The target was CoA pyrophosphatase from Nitrososphaerota: MEVDFIRDSLACPLDPVLDEPGWRPAAVLLLICGRIPHVIMTEKPQHMRVHAGEISFPGGKPESVDADLCETALREAREEIGYGADRRSVVGQLGAVHTMNSRFTILPFVAVQERIPSMRANAEVDAILCIPLEPLLKTLAADTRRGKGMFTLQYMNKTIWGASARILEQVSSRLAGHRAGMR

The starting binder was a nanobody (VHH) of 123 residues: EVQLVESGGGVVQPGGSLRLSCAASGFTSKYSIDYWYRQAAGIERELIAAINSGVPPFYVDSVKGRFTISRDNSENTMYLQMNSLRAEDTGLYYCARVLLGRGGGLVDGEEIWGQGTLVTVSS

Predicted complex (target, then binder):
Amino acid sequence: MEVDFIRDSLACPLDPVLDEPGWRPAAVLLLICGRIPHVIMTEKPQHMRVHAGEISFPGGKPESVDADLCETALREAREEIGYGADRRSVVGQLGAVHTMNSRFTILPFVAVQERIPSMRANAEVDAILCIPLEPLLKTLAADTRRGKGMFTLQYMNKTIWGASARILEQVSSRLAGHRAGMR
Amino acid sequence: EVQLVESGGGVVQPGGSLRLSCAASGFTSKYSIDYWYRQAAGIERELIAAINSGVPPFYVDSVKGRFTISRDNSENTMYLQMNSLRAEDTGLYYCARVLLGRGGGLVDGEEIWGQGTLVTVSS
Repeated sequence: MEVDFIRDSLACPLDPVLDEPGWRPAAVLLLICGRIPHVIMTEKPQHMRVHAGEISFPGGKPESVDADLCETALREAREEIGYGADRRSVVGQLGAVHTMNSRFTILPFVAVQERIPSMRANAEVDAILCIPLEPLLKTLAADTRRGKGMFTLQYMNKTIWGASARILEQVSSRLAGHRAGMR
Repeated sequence: EVQLVESGGGVVQPGGSLRLSCAASGFTSKYSIDYWYRQAAGIERELIAAINSGVPPFYVDSVKGRFTISRDNSENTMYLQMNSLRAEDTGLYYCARVLLGRGGGLVDGEEIWGQGTLVTVSS
């Protein structure tokens, strides 16, 4: 699986706004990088009371300086993992996902590049994970414990679940759909 | 600068075996994830196997059960044992290494490729 195929599969016009009364907006950045495609994820510190050790994408809530949610995703990635690409690196977005416990609507934005950038975690991130994309996506499975439309993936001895897994399922679907359309 | 050199390619009959090696030189002490890719004529380079410490290796379905990836950390060398070779296994085999930082909070973002070793399976 080549980076150009991934870029073409995930490219789309941006619609970087959310307007859903009763839900809090958030954005995350899916950075897919390297000639061997890796997805960049973060691990929260294990000593946290909530989400200890959780694997997720860089991201967060919009702030007043953000022109839209795409800028939110880029600012959060710069702050959390030191990824300082500009907006032109963003090739598309995925469908929003909802977090029932915290009531966020998360809009995922996709950046794709040929080199794995140098990155540094801030204090809110315990580890930056460079995860080989194709092996990761092959672990996609239904999360029968959490219900319909929920998924898990496996990386080493860790489970990716919840919103992050639903986002990765969309990546898997887009790649599969694009490959079929190329026939 | 880190370099990877593949060796062990050659001509073999269907059903035969080969063992590929990937030696690293100029190595840093960073963590790494190691890969084997292959490229058949007229086809894009494809991942076939990957190895990372502490987990079972990954294989694509077409080679699972026939190929074994391994790594000798003391020699900074990775291997691909290829058994029950088929004509469709013919191609240029590359090793690749992604260097990671020493700990979870730092990534140096370096991706290194070998130049390839040719495997020809012909009757």

The site combined strands and loops. Target His38, Ile128, Cys130 and Pro132 lay in strands, Pro135 in a helix, and Gly34 to Ile36, Ile116 to Ala121 and Met156 in loops. The binder's CDR3 made backbone hydrogen bonds with target Met119, Ala121 and Ile128 and also reached the loop around Arg35. CDR1 met target His38 and Pro132, CDR2 met Pro135 and Met156, and framework side chains rested against Arg35, Ile36 and Pro135.

Both the structures and the effects of swaps on binding were computed rather than measured. Each variant was made from, and compared with, the best design at that point, called the baseline. Residues were numbered sequentially along each chain, not by an antibody scheme.

Consider V107T. Relative to the starting baseline, it lowered the binder's predicted affinity. Val107 in CDR3 had shared a backbone hydrogen bond with target Met119 while nestling against Met119, Ile128 and Cys130. Threonine has nearly the same shape but trades a methyl for a hydroxyl, which probably suited these nonpolar neighbours poorly. The variant could not be placed reliably on the target, and Val107 stayed.

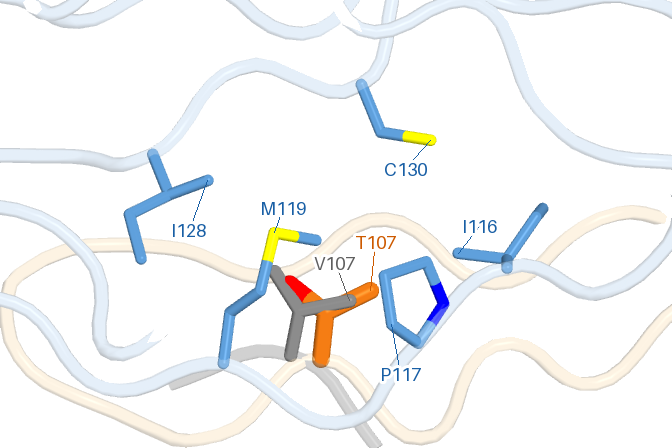
V107T is shown with the old side chain in gray, the new one in orange, and target Ile116, Pro117, Met119, Ile128 and Cys130 in blue. Here and below, any dashes link polar atoms that lie close in one sampled model; the text follows the consensus of the predictions, so the two can differ.

For V98H, the prediction was weakened binding relative to the baseline. Val98, also in CDR3, had made a hydrophobic contact with target Ile116. Histidine brought a larger, more polar ring that may have been hard to accommodate there, although no dependable model of the complex emerged to show this.

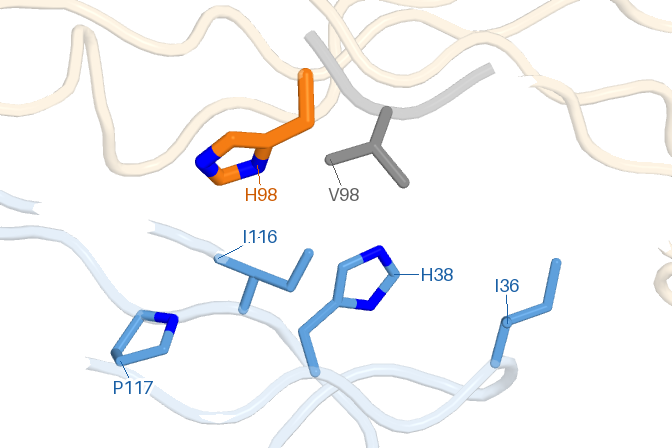
V98H is shown with target Ile36, His38, Ile116 and Pro117.

The V98L variant's predicted grip on the target was looser than the baseline's. Leucine preserved the hydrophobic character with which valine had met target Ile116, yet the binder's position became uncertain. Taken with the histidine result, this suggested that size or shape mattered at position 98, and that being nonpolar was not enough.

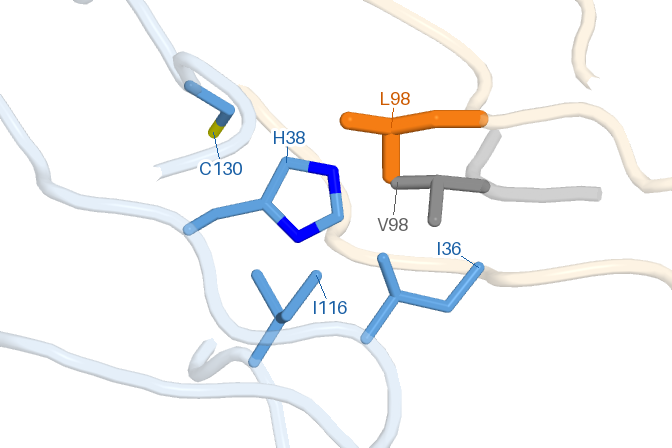
V98L appears beside target Ile36, His38, Ile116 and Cys130.

With Y35S, the binder was expected to bind the target less avidly. Tyr35 in CDR1 had hydrogen-bonded to target His38 and leaned against Pro132. Serine kept a hydroxyl, but on a side chain probably too short to reach the same partner, and it had no ring to cover the proline. No trustworthy binding arrangement was found.

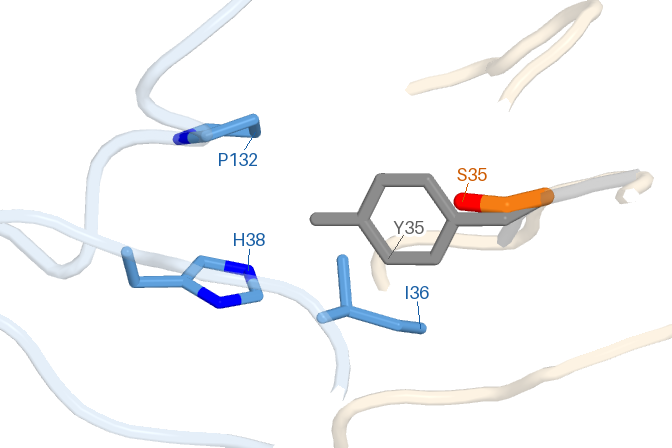
The Y35S variant is laid onto the earlier design's pose, with target Ile36, His38 and Pro132.

Consider E111N, which lowered the computed affinity relative to the baseline. Glu111 in CDR3 had lain against target Gly34 and Arg35 and hydrogen-bonded to the backbone of Arg35 and Ile36. A carboxylate is a good acceptor for backbone NH groups, and the shorter, neutral asparagine may have been unable to hold the loop in the same way. Its own contacts could not be established.

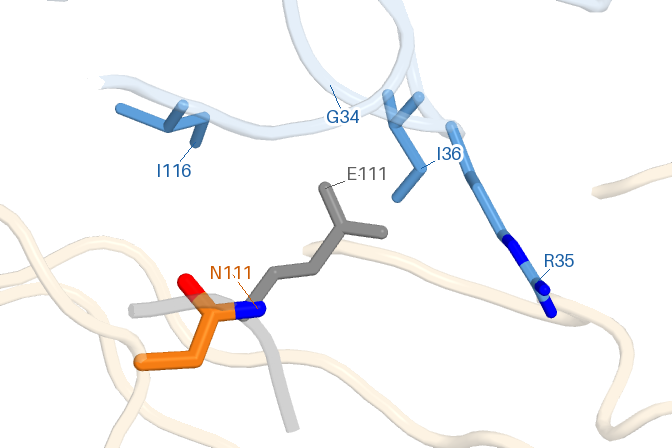
E111N is shown with target Gly34, Arg35, Ile36 and Ile116.

The computed call on E111R was weakened binding. The swap replaced the acceptor that had engaged the target's loop backbone with a hydrogen-bond donor, and introduced a positive charge where the binder faced target Arg35. Either change could have been responsible, and the complex was too uncertain to separate them.

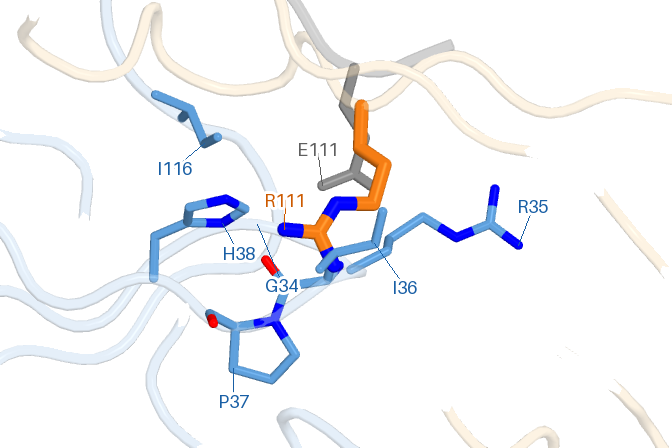
The E111R variant is overlaid on the earlier design's pose, with target Gly34, Arg35, Ile36, Pro37, His38 and Ile116.

The E111W variant's modelled grip was looser than the baseline's. Tryptophan offered a broad packing surface but no carboxylate for the backbone of target Arg35 and Ile36, and the binder found no well-defined position. Bulk apparently could not stand in for the polar bonds, so Glu111 was retained.

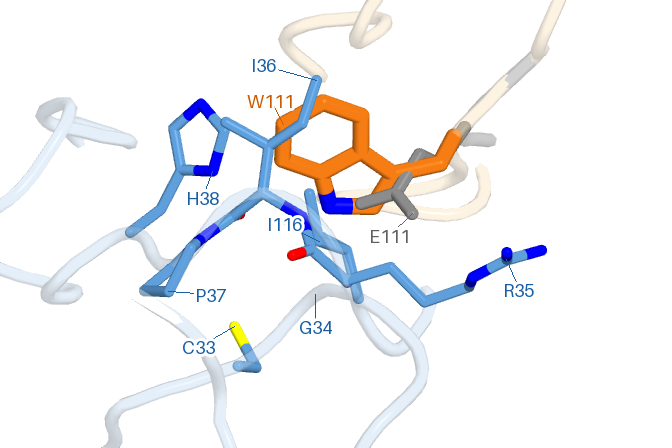
The E111W variant is laid onto the earlier design's pose, with target Cys33 through His38 and Ile116.

With Y35W, the binder was predicted to bind less avidly. Tryptophan kept an aromatic ring where tyrosine had met target Pro132, but it was wider and lacked the hydroxyl suited to His38. The variant gave no reliable complex. Since serine had also fallen short, the position seemed to need the ring and the hydroxyl together.

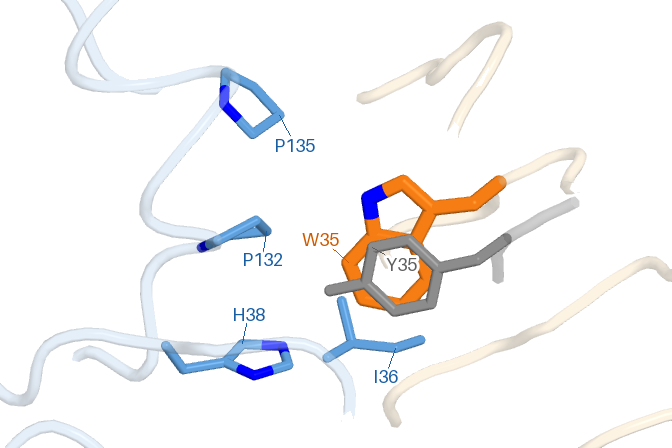
Y35W appears with target Ile36, His38, Pro132 and Pro135.

Consider F58E. Against the baseline, the binder's predicted affinity was lowered. Phe58 in CDR2 had rested on target Pro135 in the helix, a commonly favorable pairing of an aromatic ring with proline. Glutamate presumably gave up that packing and brought a charge to a nonpolar surface, though where it would sit remained unresolved. The starting design was still the baseline.

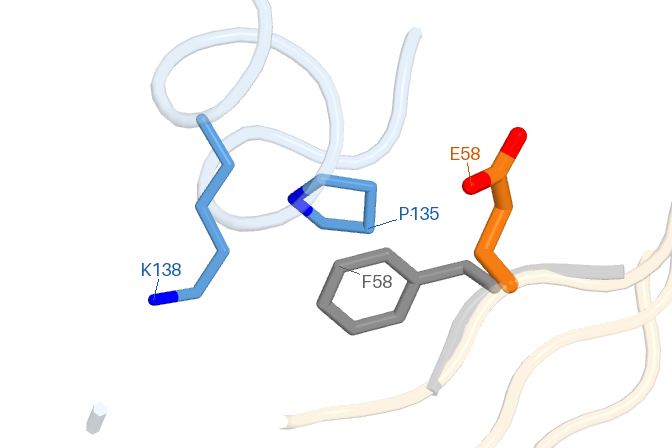
The F58E variant is superimposed on the earlier design's pose, with target Pro135 and Lys138.

For N52Q, the prediction was improved binding relative to the baseline. Asn52 in CDR2 had only grazed target Met156, whereas Gln52 formed a hydrogen bond with target Tyr155. Glutamine carries the same amide on a chain longer by a methylene, and that extra reach probably brought a partner into range. N52Q was carried forward as the new baseline.

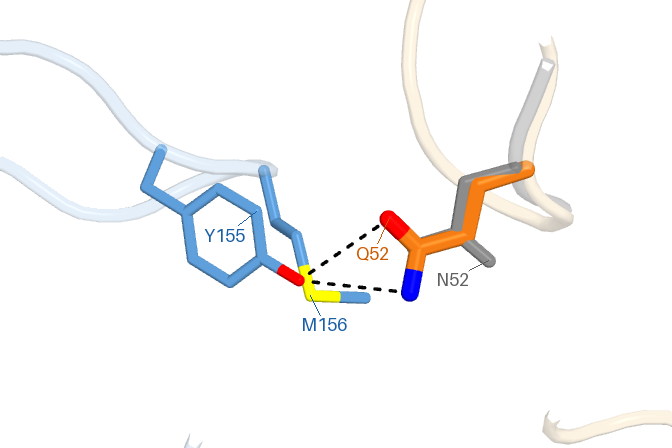
N52Q is shown with target Tyr155 and Met156.

The Y35T variant's predicted grip was far looser than that of the new baseline. There, binder Tyr35 touched target Ile36 as well as Pro132 and kept its hydrogen bond to His38. Threonine, like serine, was probably too short to deliver its hydroxyl or fill the space left by the ring. The binder could not be positioned with confidence, and the swap was dropped.

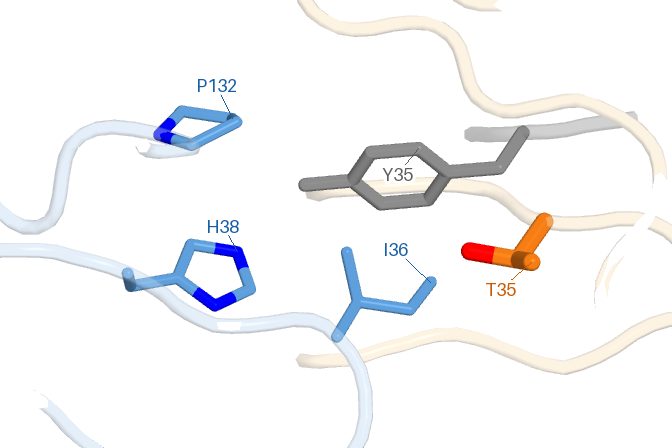
Y35T appears beside target Ile36, His38 and Pro132.

With Y35W, now on the N52Q background, the binder was expected to bind far less avidly. Again no dependable arrangement replaced tyrosine's contacts with target Ile36, His38 and Pro132. The gain in CDR2 had evidently not made position 35 tolerant of a larger ring with different hydrogen-bonding geometry.

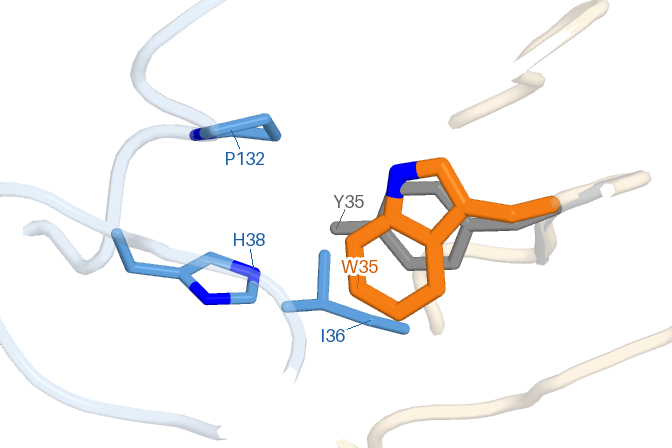
The Y35W variant is laid onto the earlier design's pose, with target Ile36, His38 and Pro132.

Consider P57L, which raised the predicted affinity greatly. Pro57 in CDR2 had made no consistent contact with the target, while Leu57 settled against target Pro132 and Met156. Binder Val55 lost its own contact with Met156 in the exchange. Leucine probably covered this nonpolar patch more effectively, and removing proline's backbone constraint may also have helped. The baseline became N52Q+P57L.

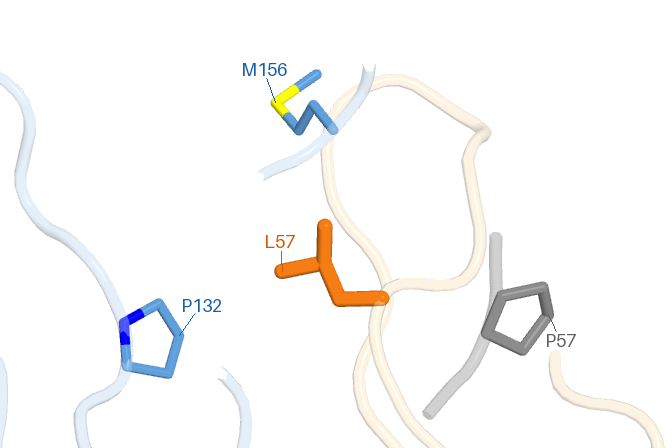
P57L is shown with target Pro132 and Met156.

The computed call on E111G was greatly weakened binding. In this baseline, binder Glu111 lay against target Gly34, Arg35 and Ile116 and still bonded to the backbone of Arg35 and Ile36. Glycine removed the side chain altogether and may also have made CDR3 more flexible. No credible bound position was obtained.

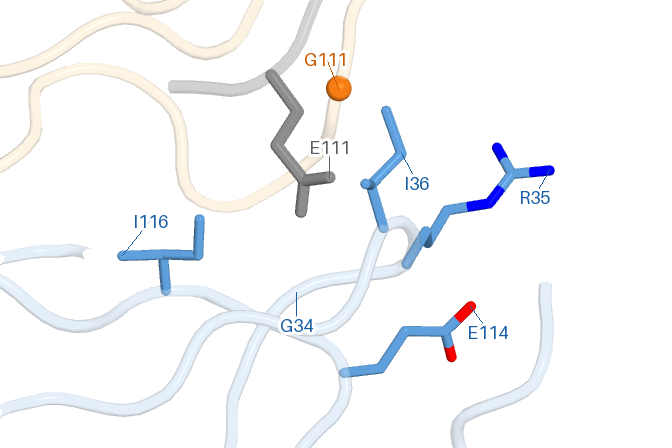
E111G appears with target Gly34, Arg35, Ile36, Glu114 and Ile116.

The E111K variant's modelled grip was far looser than the baseline's. Lysine had the length to reach the target loop, but its ammonium group could not accept hydrogen bonds from the backbone and would likely be repelled by target Arg35. Its placement was uncertain, so this remained an inference, though one consistent with the arginine result.

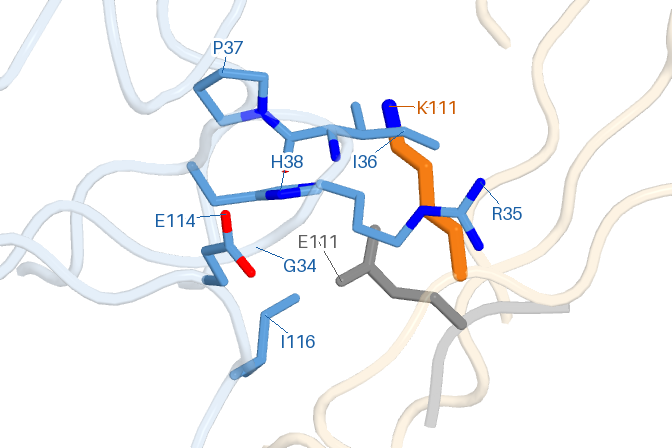
The E111K variant is overlaid on the earlier design's pose, with target Gly34 through His38, Glu114 and Ile116.

With F58Y, the binder was predicted to bind more avidly. Binder Phe58 by then rested against target Pro135 and Lys138, and Tyr58 did the same, so the contacts did not explain the gain. Unlike glutamate, tyrosine preserved the ring, and its hydroxyl may have suited the partly polar surroundings of the helix. The baseline became N52Q+P57L+F58Y.

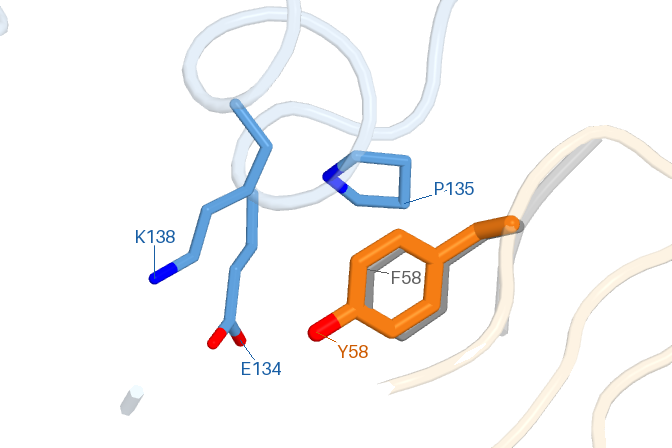
F58Y is shown with target Glu134, Pro135 and Lys138.

Consider V98L on this baseline: the computed affinity was sharply lowered. Binder Val98 now sat against target His38, and Leu98 kept that contact while adding Ile116. The contacts alone therefore did not account for the loss. A larger side chain may have crowded the interface or strained CDR3, which would fit both earlier swaps at this position. Touching more of the target was no guarantee of a better design.

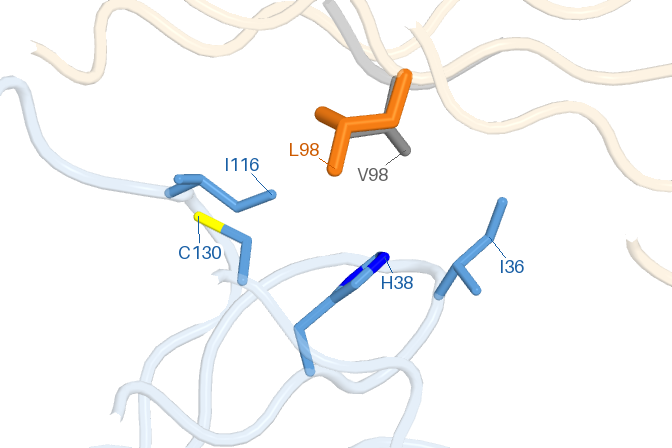
V98L appears beside target Ile36, His38, Ile116 and Cys130.

For E111K on the same baseline, the prediction was greatly weakened binding. Binder Glu111 had formed a salt bridge with target Arg35, bonded to the backbone of Ile36 and lain against both residues. Lys111 held no lasting contact, and the binder shifted on the target. Its Tyr35 lost target His38 and Pro132, its Ile33 moved from Pro132 to His38, and its Gln52 and Tyr58 picked up target Pro132 and Ile36, respectively. Reversing the charge seemed to dislodge an anchor that oriented the wider interface, and the swap was not kept.

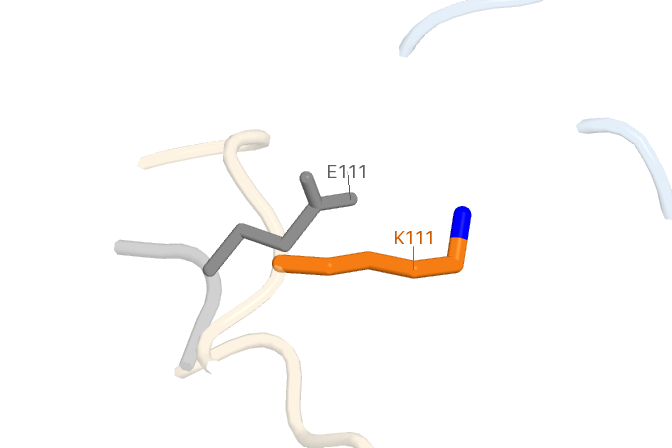
E111K is shown with the old binder laid onto the new pose and no target residue close enough to be drawn.

The best design overall was N52Q+P57L+F58Y, which had a confidently modelled interface and was predicted to bind far better than the start: EVQLVESGGGVVQPGGSLRLSCAASGFTSKYSIDYWYRQAAGIERELIAAIQSGVPLYYVDSVKGRFTISRDNSENTMYLQMNSLRAEDTGLYYCARVLLGRGGGLVDGEEIWGQGTLVTVSS

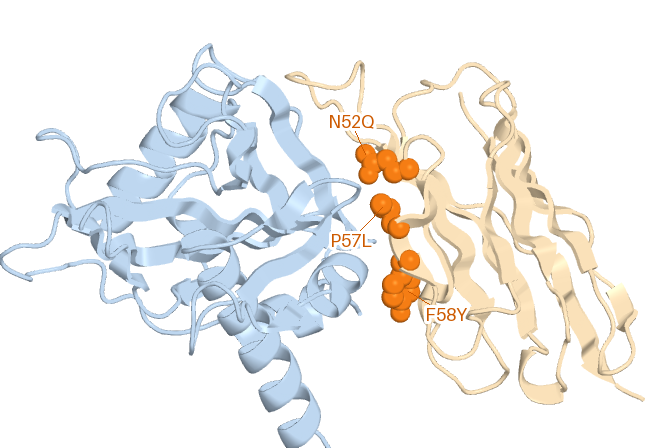
The whole final complex is shown with the target in pale blue, the binder in pale orange and the side chains changed by N52Q+P57L+F58Y as orange spheres.

Against this target, the predictions favored preserving the CDR1 and CDR3 anchors while refining CDR2. The binder's position 111 called for glutamate, whose carboxylate met target Arg35 and the backbone of Ile36. Position 35 called for tyrosine, with a ring for target Ile36 and Pro132 and a hydroxyl for His38. Compact, nonpolar valine was preferred at 98, beside target His38, and at 107, against target Met119 and Ile128. The CDR3 backbone bonds to target Met119, Ala121 and Ile128 persisted in the final design, as did the framework packing of Tyr37 and Trp113 on target Ile36 and of Leu47 on Pro135, though no variant isolated their contributions.

All the predicted gains came in CDR2: an amide long enough to reach target Tyr155 at 52, a hydrophobic leucine against Pro132, Tyr155 and Met156 at 57, and an aromatic ring against Pro135 and Lys138 at 58, with tyrosine preferred to phenylalanine. The predictions argued against neutral or positive replacements at 111, smaller or bulkier ones at 35, added size at 98, a hydroxyl at 107, and an acid in place of the ring at 58.